The binder covered a broad surface of a bacterial YdhG-like domain-containing protein, running from an exposed tryptophan and neighbouring strands, across a loop, to a helical patch rich in tyrosines and charged side chains. Nothing was measured in the lab: every structure and every outcome was a model's prediction.

Target sequence: MKKYASAEEYIASFPEWAAKLHVLRNIVLKNSAVKETIKWNIPVFTVDGKNILGLSAFKSHVGLWFYQGALLKDEANLLVNAQEGKTQAMRHWKFTVADIIPEDLVKVYIDEAVQYQIDGKTVVMKKDTSIVISNELKVAFEADKKLETAFEKLSNYKQKEYAEYISTAKRVATKESRLKKIIPMILEGKGLNDSYR

Starting binder, a minibinder of 91 residues: GKTLEEELQEEFEEETDRLNAALAKALSEEQVADVMMFIHGHEEYIPPEALGQMIKMARGMKEDGKSANQIENAILDFAMETVEEQRAAAQ

Binder helices 1 and 2 met target Trp40, with helix 2 also crossing Phe58 and Trp65. Helix 3 lay against target Tyr196, and helix 4 against Lys86 and Tyr157. Each candidate was built on the running best and compared with it.

## Candidate 1: T16S/D77F

With T16S/D77F, the binder was predicted to bind far more tightly. In helix 4, Asp77 had formed a salt bridge with target Lys86 but sat near the like-charged Glu161. Phe77 lay against target Lys86, Tyr157, Lys160, Glu161 and Glu164, and binder Asn73 gained a hydrogen bond to Glu164. In helix 1, Ser16 kept little of threonine's contact with target Trp40. Relieving repulsion and covering the side chains' carbon stems probably explained the gain, though neither mutation was tried alone. This became the running best.

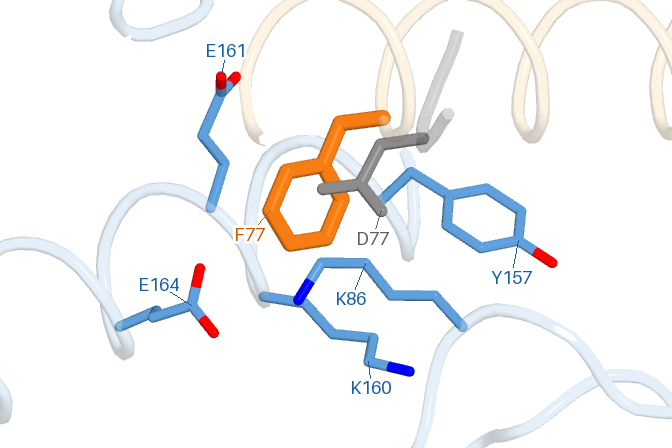
D77F beside target Lys86, Tyr157, Lys160, Glu161 and Glu164, with the old side chain gray, the new one orange and target residues blue. Dashes in these pictures mark polar contacts in a single prediction; a bond that most other predictions lack is treated as absent in the text.

## Candidate 2: F77M/M80L

F77M/M80L, both in helix 4, made binding less likely, by the model. Leu80 kept methionine's contacts with target Lys86 and Tyr157. Met77 no longer reached target Glu164, and binder Asn73 lost its bond to that residue. A flexible chain may have filled this patch less well than a flat ring. The pair was dropped.

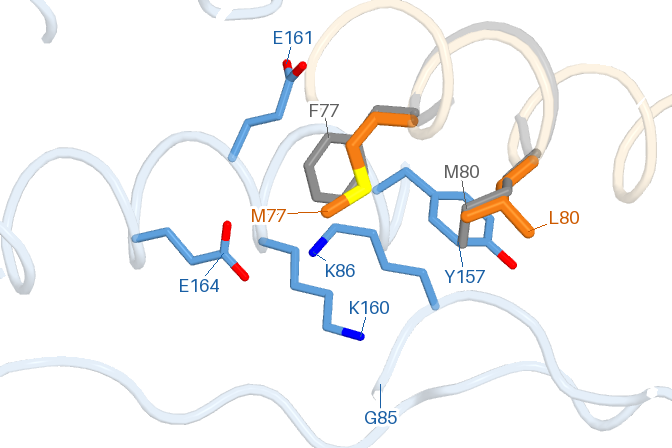
F77M/M80L with target Gly85, Lys86, Tyr157, Lys160, Glu161 and Glu164.

## Candidate 3: E13A/E84V

Predicted binding weakened with E13A/E84V, which was not kept. Glu13 in helix 1 had only grazed target Trp40, and alanine made no lasting contact. In helix 4, Val84 stayed on target Tyr157 and reached Met125, but gave up glutamate's salt bridge to Lys127, plausibly the larger cost.

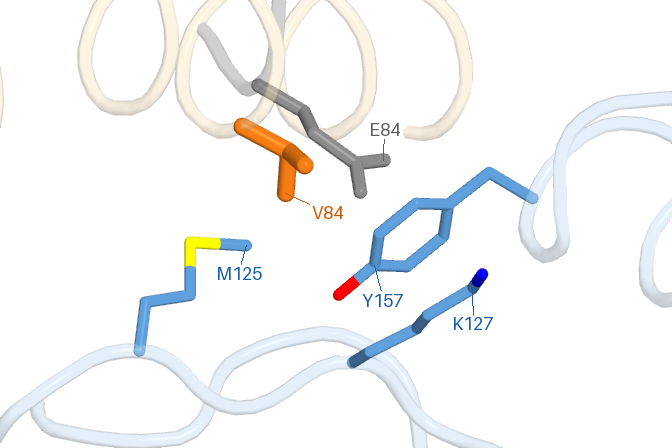
E84V with target Met125, Lys127 and Tyr157.

## Candidate 4: E30L/K66R

E30L/K66R was far less likely to bind, by the model, and was discarded. Glu30 in helix 2 had paired with target Lys94, whereas leucine found no stable partner. In the loop after helix 3, Arg66 hydrogen-bonded to target Asn193 instead of resting on Tyr196 near Lys181, as lysine had. Either the lost salt bridge or the altered loop could have been responsible.

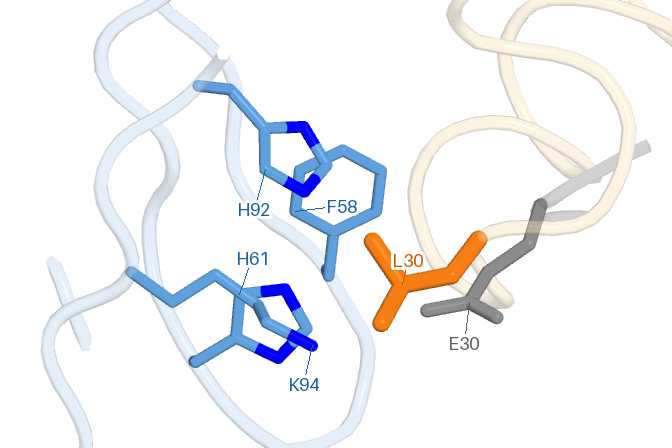
E30L with target Phe58, His61, His92 and Lys94.

## Candidate 5: H40E/F77E

The model predicted much weaker binding for H40E/F77E, which was rejected. His40 in helix 2 had rested on target Trp40, and Phe77 on the patch around target Tyr157. The mutant could not be placed reliably, so its contacts were unknown. Both rings had become acids, and Glu77 might have been repelled by target Glu161 and Glu164.

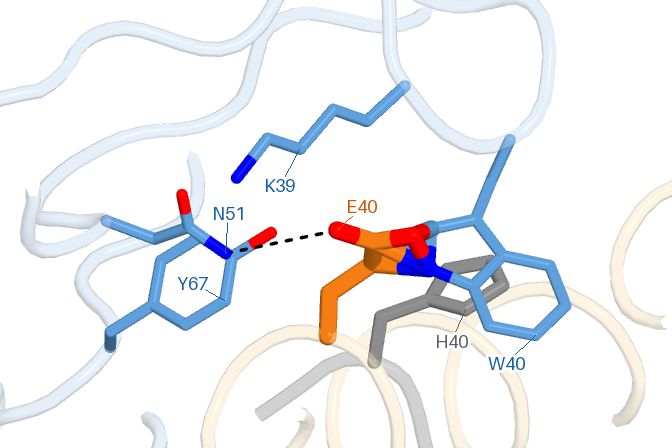
H40E with target Lys39, Trp40, Asn51 and Tyr67.

## Candidate 6: E72Q

E72Q left predicted binding essentially unchanged, and the running best stood. Glutamate and glutamine at this helix 4 position both hydrogen-bonded to target Gln83, suggesting that the contact did not need a charge.

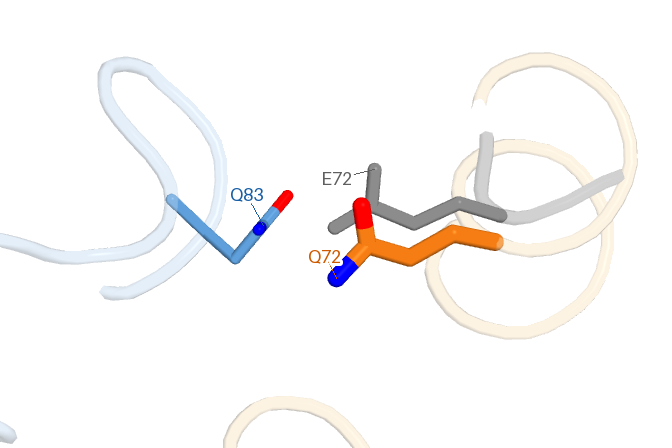
E72Q with target Gln83.

## Candidate 7: G60Q

G60Q lowered the modelled likelihood of binding and was set aside. Gly60 in helix 3 had scarcely met target Tyr196, while glutamine packed against it and binder Gln53 gained a bond to its backbone. However, binder Lys56, Met61 and Asn73 lost contacts with target Arg197, Asn193 and Glu164, respectively. The added bulk may have shifted the binder.

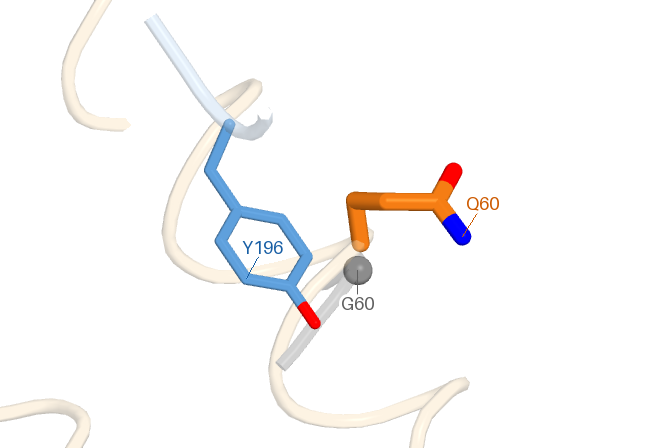
G60Q with target Tyr196.

## Candidate 8: D17N/A33M

For D17N/A33M, predicted binding stayed about the same, and neither mutation was adopted. Asn17 in helix 1 lacked aspartate's salt bridge to target Lys3 and only brushed Trp40. In helix 2, Met33 extended alanine's contact with target Phe58 to Ile42 and Trp65. Binder Met37 lost Ile42, so one methionine may simply have replaced the other there.

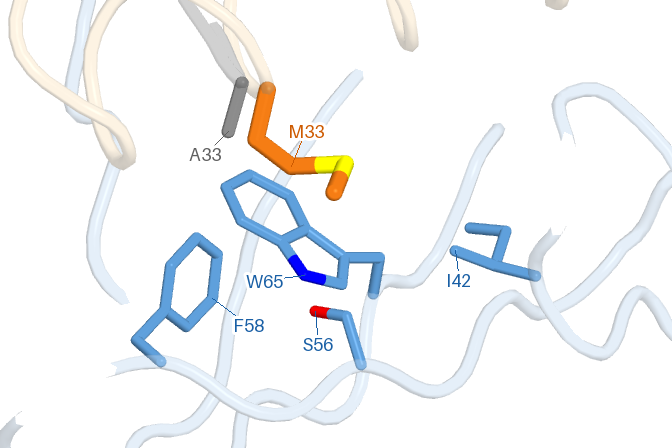
A33M with target Ile42, Ser56, Phe58 and Trp65.

## Candidate 9: G60F/N73L

G60F/N73L was predicted to bind more weakly and went no further. Phe60 added packing on target Tyr196, but binder Lys56 again lost its bond to the backbone of target Arg197. In helix 4, Leu73 still touched target Lys86 but could not make asparagine's hydrogen bond to Glu164. Both losses could have contributed.

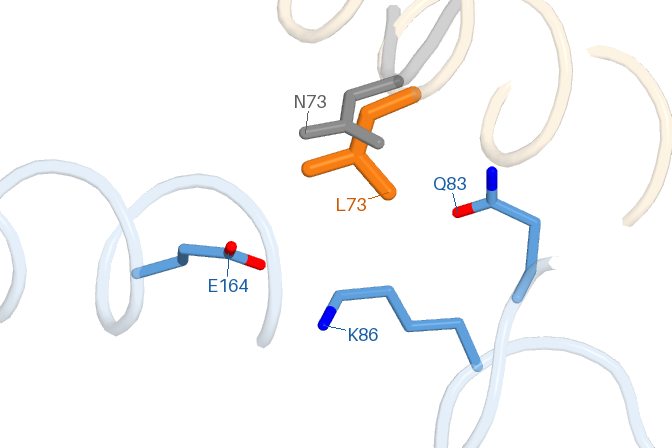
N73L with target Gln83, Lys86 and Glu164.

## Candidate 10: G60A/F77N

By the model, G60A/F77N made binding much less likely, so it was dropped. Ala60 touched target Tyr196, and even this small addition came with loss of binder Lys56's backbone bond. Asn77 merely skimmed target Lys86 and Glu161. Uncovering the patch that phenylalanine had occupied was probably the main cost.

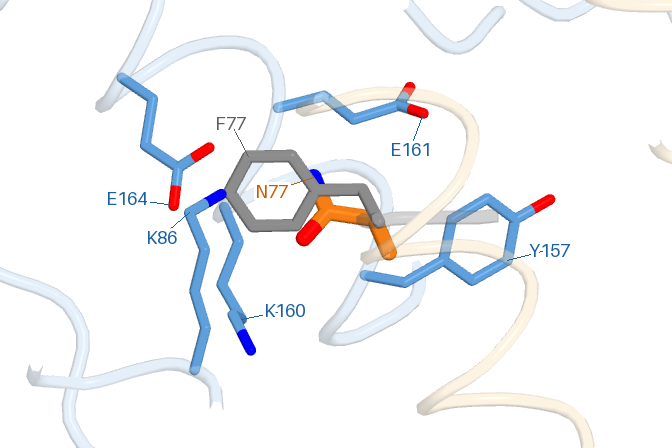
F77N with target Lys86, Tyr157, Lys160, Glu161 and Glu164.

## Candidate 11: N20L/K66M

Weaker binding was predicted for N20L/K66M, and it was not retained. Leu20 in helix 1 packed on target Met1, which asparagine had hardly reached. Met66 stayed on target Tyr196 and removed a like charge near Lys181. These apparent benefits came with losses elsewhere: binder Met61 left target Asn193, and binder Glu72 lost its bond to target Gln83.

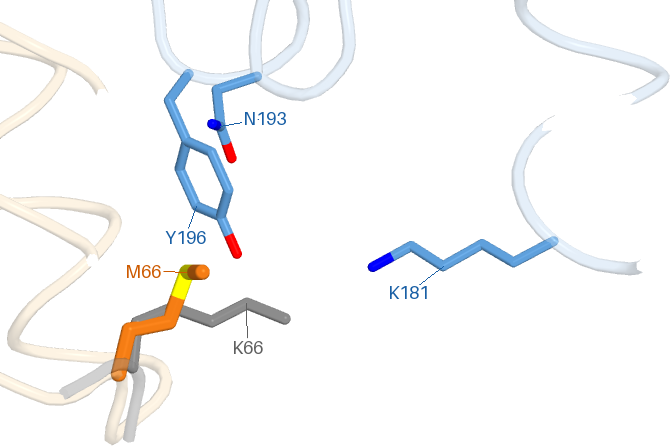
K66M with target Lys181, Asn193 and Tyr196.

## Candidate 12: D17A

D17A made no appreciable difference to predicted binding and was not taken up. Alanine removed the helix 1 salt bridge to target Lys3, while binder Glu13 gained packing and a backbone hydrogen bond at target Trp40. As with asparagine at this position, the bridge seemed dispensable.

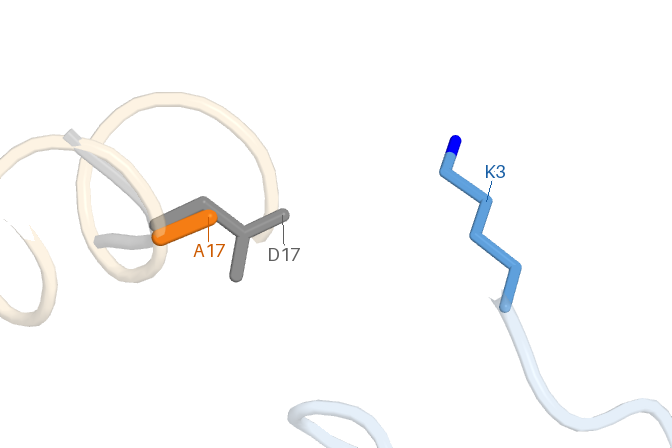
D17A with target Lys3.

## Candidate 13: M57Q/F77H

M57Q/F77H was predicted to bind far more weakly and was discarded. In helix 3, Gln57 kept methionine's contacts with target Tyr196 and Arg197 and added a bond to the Asn193 backbone. His77 retained only target Lys86 and Tyr157, and the bond from binder Asn73 to target Glu164 disappeared. A smaller, more polar ring appeared to be a poor substitute for phenylalanine.

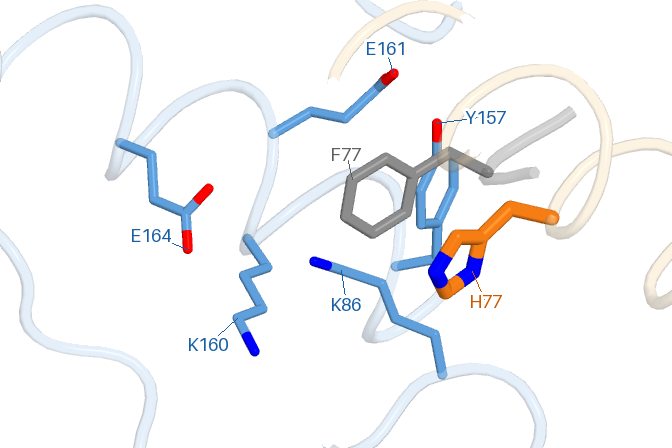
F77H with target Lys86, Tyr157, Lys160, Glu161 and Glu164.

## Candidate 14: K66L

On its own, K66L made the binder far less likely to bind, by the model. Leucine kept the loop's contact with target Tyr196 and removed the like charge near Lys181, while binder Met61 lost target Asn193, as it had with Met66. These modest changes did not explain so large an effect. Lys66 stayed.

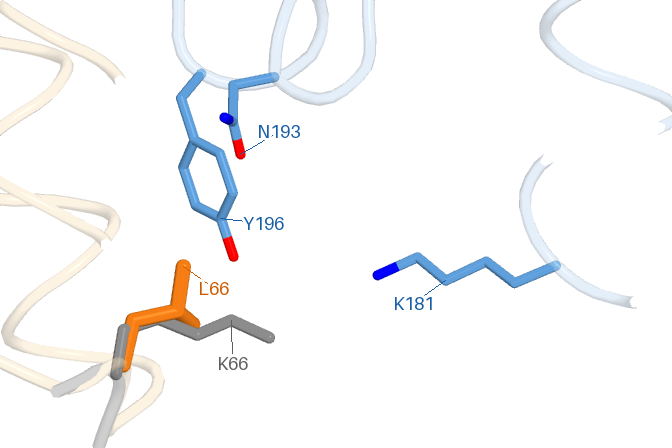
K66L with target Lys181, Asn193 and Tyr196.

## Candidate 15: L76M/E81D

Tighter binding was predicted for L76M/E81D, both in helix 4. Met76 kept leucine's contact with target Gln83 but not Lys86. The shorter Asp81 preserved the hydrogen bond to target Ser155, packing on Tyr157 and salt bridge to Lys158, but lost the bridge to Arg197, which binder Gln53 now touched. The contacts offered no clear reason for the gain. Both mutations entered the running best.

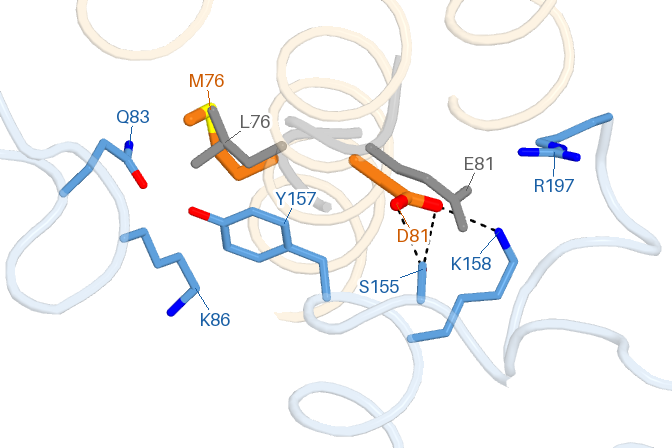
L76M/E81D with target Gln83, Lys86, Ser155, Tyr157, Lys158 and Arg197.

## Candidate 16: A33L/F77H

The modelled likelihood of binding fell sharply with A33L/F77H, which was rejected. Leu33 touched target Phe58 and Trp65, as alanine did in the running best. His77 reached only target Tyr157 and Glu161, while binder Asn73 and Asp81 lost their bonds to target Glu164 and Lys158. A second large drop with a different partner mutation pointed toward the histidine.

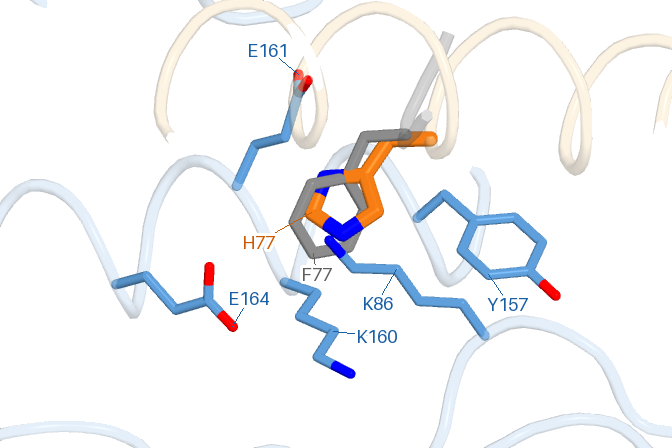
F77H with target Lys86, Tyr157, Lys160, Glu161 and Glu164.

## Candidate 17: F38T

With F38T, the binder was more likely to bind, by the model. In helix 2, Phe38 had rested on target Thr87, whereas threonine met Gln83. Binder His42 took over target Met90 from binder Met37, binder Met76 reached target Lys86, and binder Glu29 left target Phe58. A smaller, polar side chain may have let this target loop settle better against the binder. The mutation was kept.

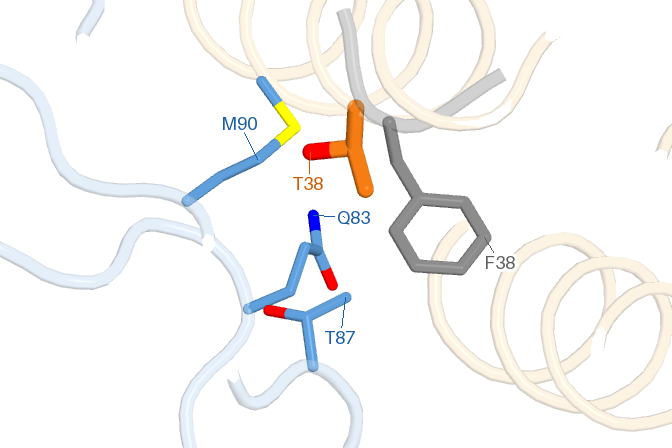
F38T with target Gln83, Thr87 and Met90.

## The final design and what the target wants

Candidate 17, carrying T16S/F38T/L76M/D77F/E81D, was the overall best. It had a confidently modelled interface and was predicted to bind far more tightly than the start.

Final sequence: GKTLEEELQEEFEEESDRLNAALAKALSEEQVADVMMTIHGHEEYIPPEALGQMIKMARGMKEDGKSANQIENAIMFFAMDTVEEQRAAAQ

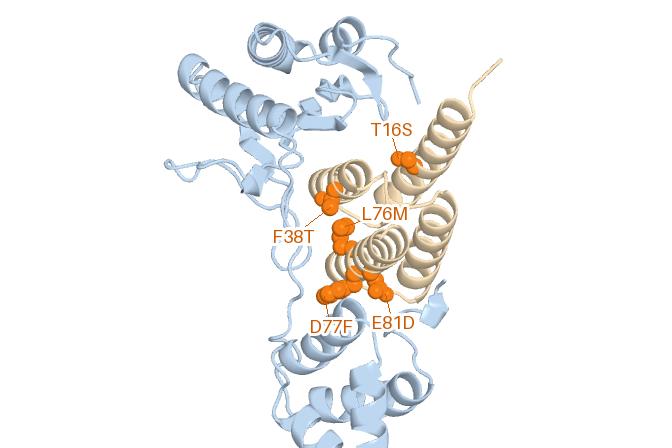
The whole final complex, with the target pale blue, the binder pale orange and side chains that differ from the start as orange spheres.

The predictions favored a large hydrophobic ring at binder position 77, covering target Tyr157 and the lysine and glutamate stems around it. Candidates with methionine, histidine, asparagine or an acid there all fared worse, although each also differed elsewhere. Around that ring, the favored designs kept Asn73 bonded to target Glu164 and acids at 81 and 84 beside target Tyr157, with Asp81 pairing with target Lys158.

Across the rest of the surface, the predictions favored threonine over phenylalanine at binder position 38, glycine at 60 and lysine at 66. Retaining binder Glu30 against target Lys94 and His40 against target Trp40 also looked prudent, on evidence from paired mutations only. Binder Met37 on target Ile42 and Trp65, and Met57 and Met61 on target Tyr196, supplied hydrophobic packing, while positions 17 and 72 tolerated losing their charge. The changes to avoid, by the model, were polar residues at 77, added bulk at 60 and hydrophobic replacements for Lys66.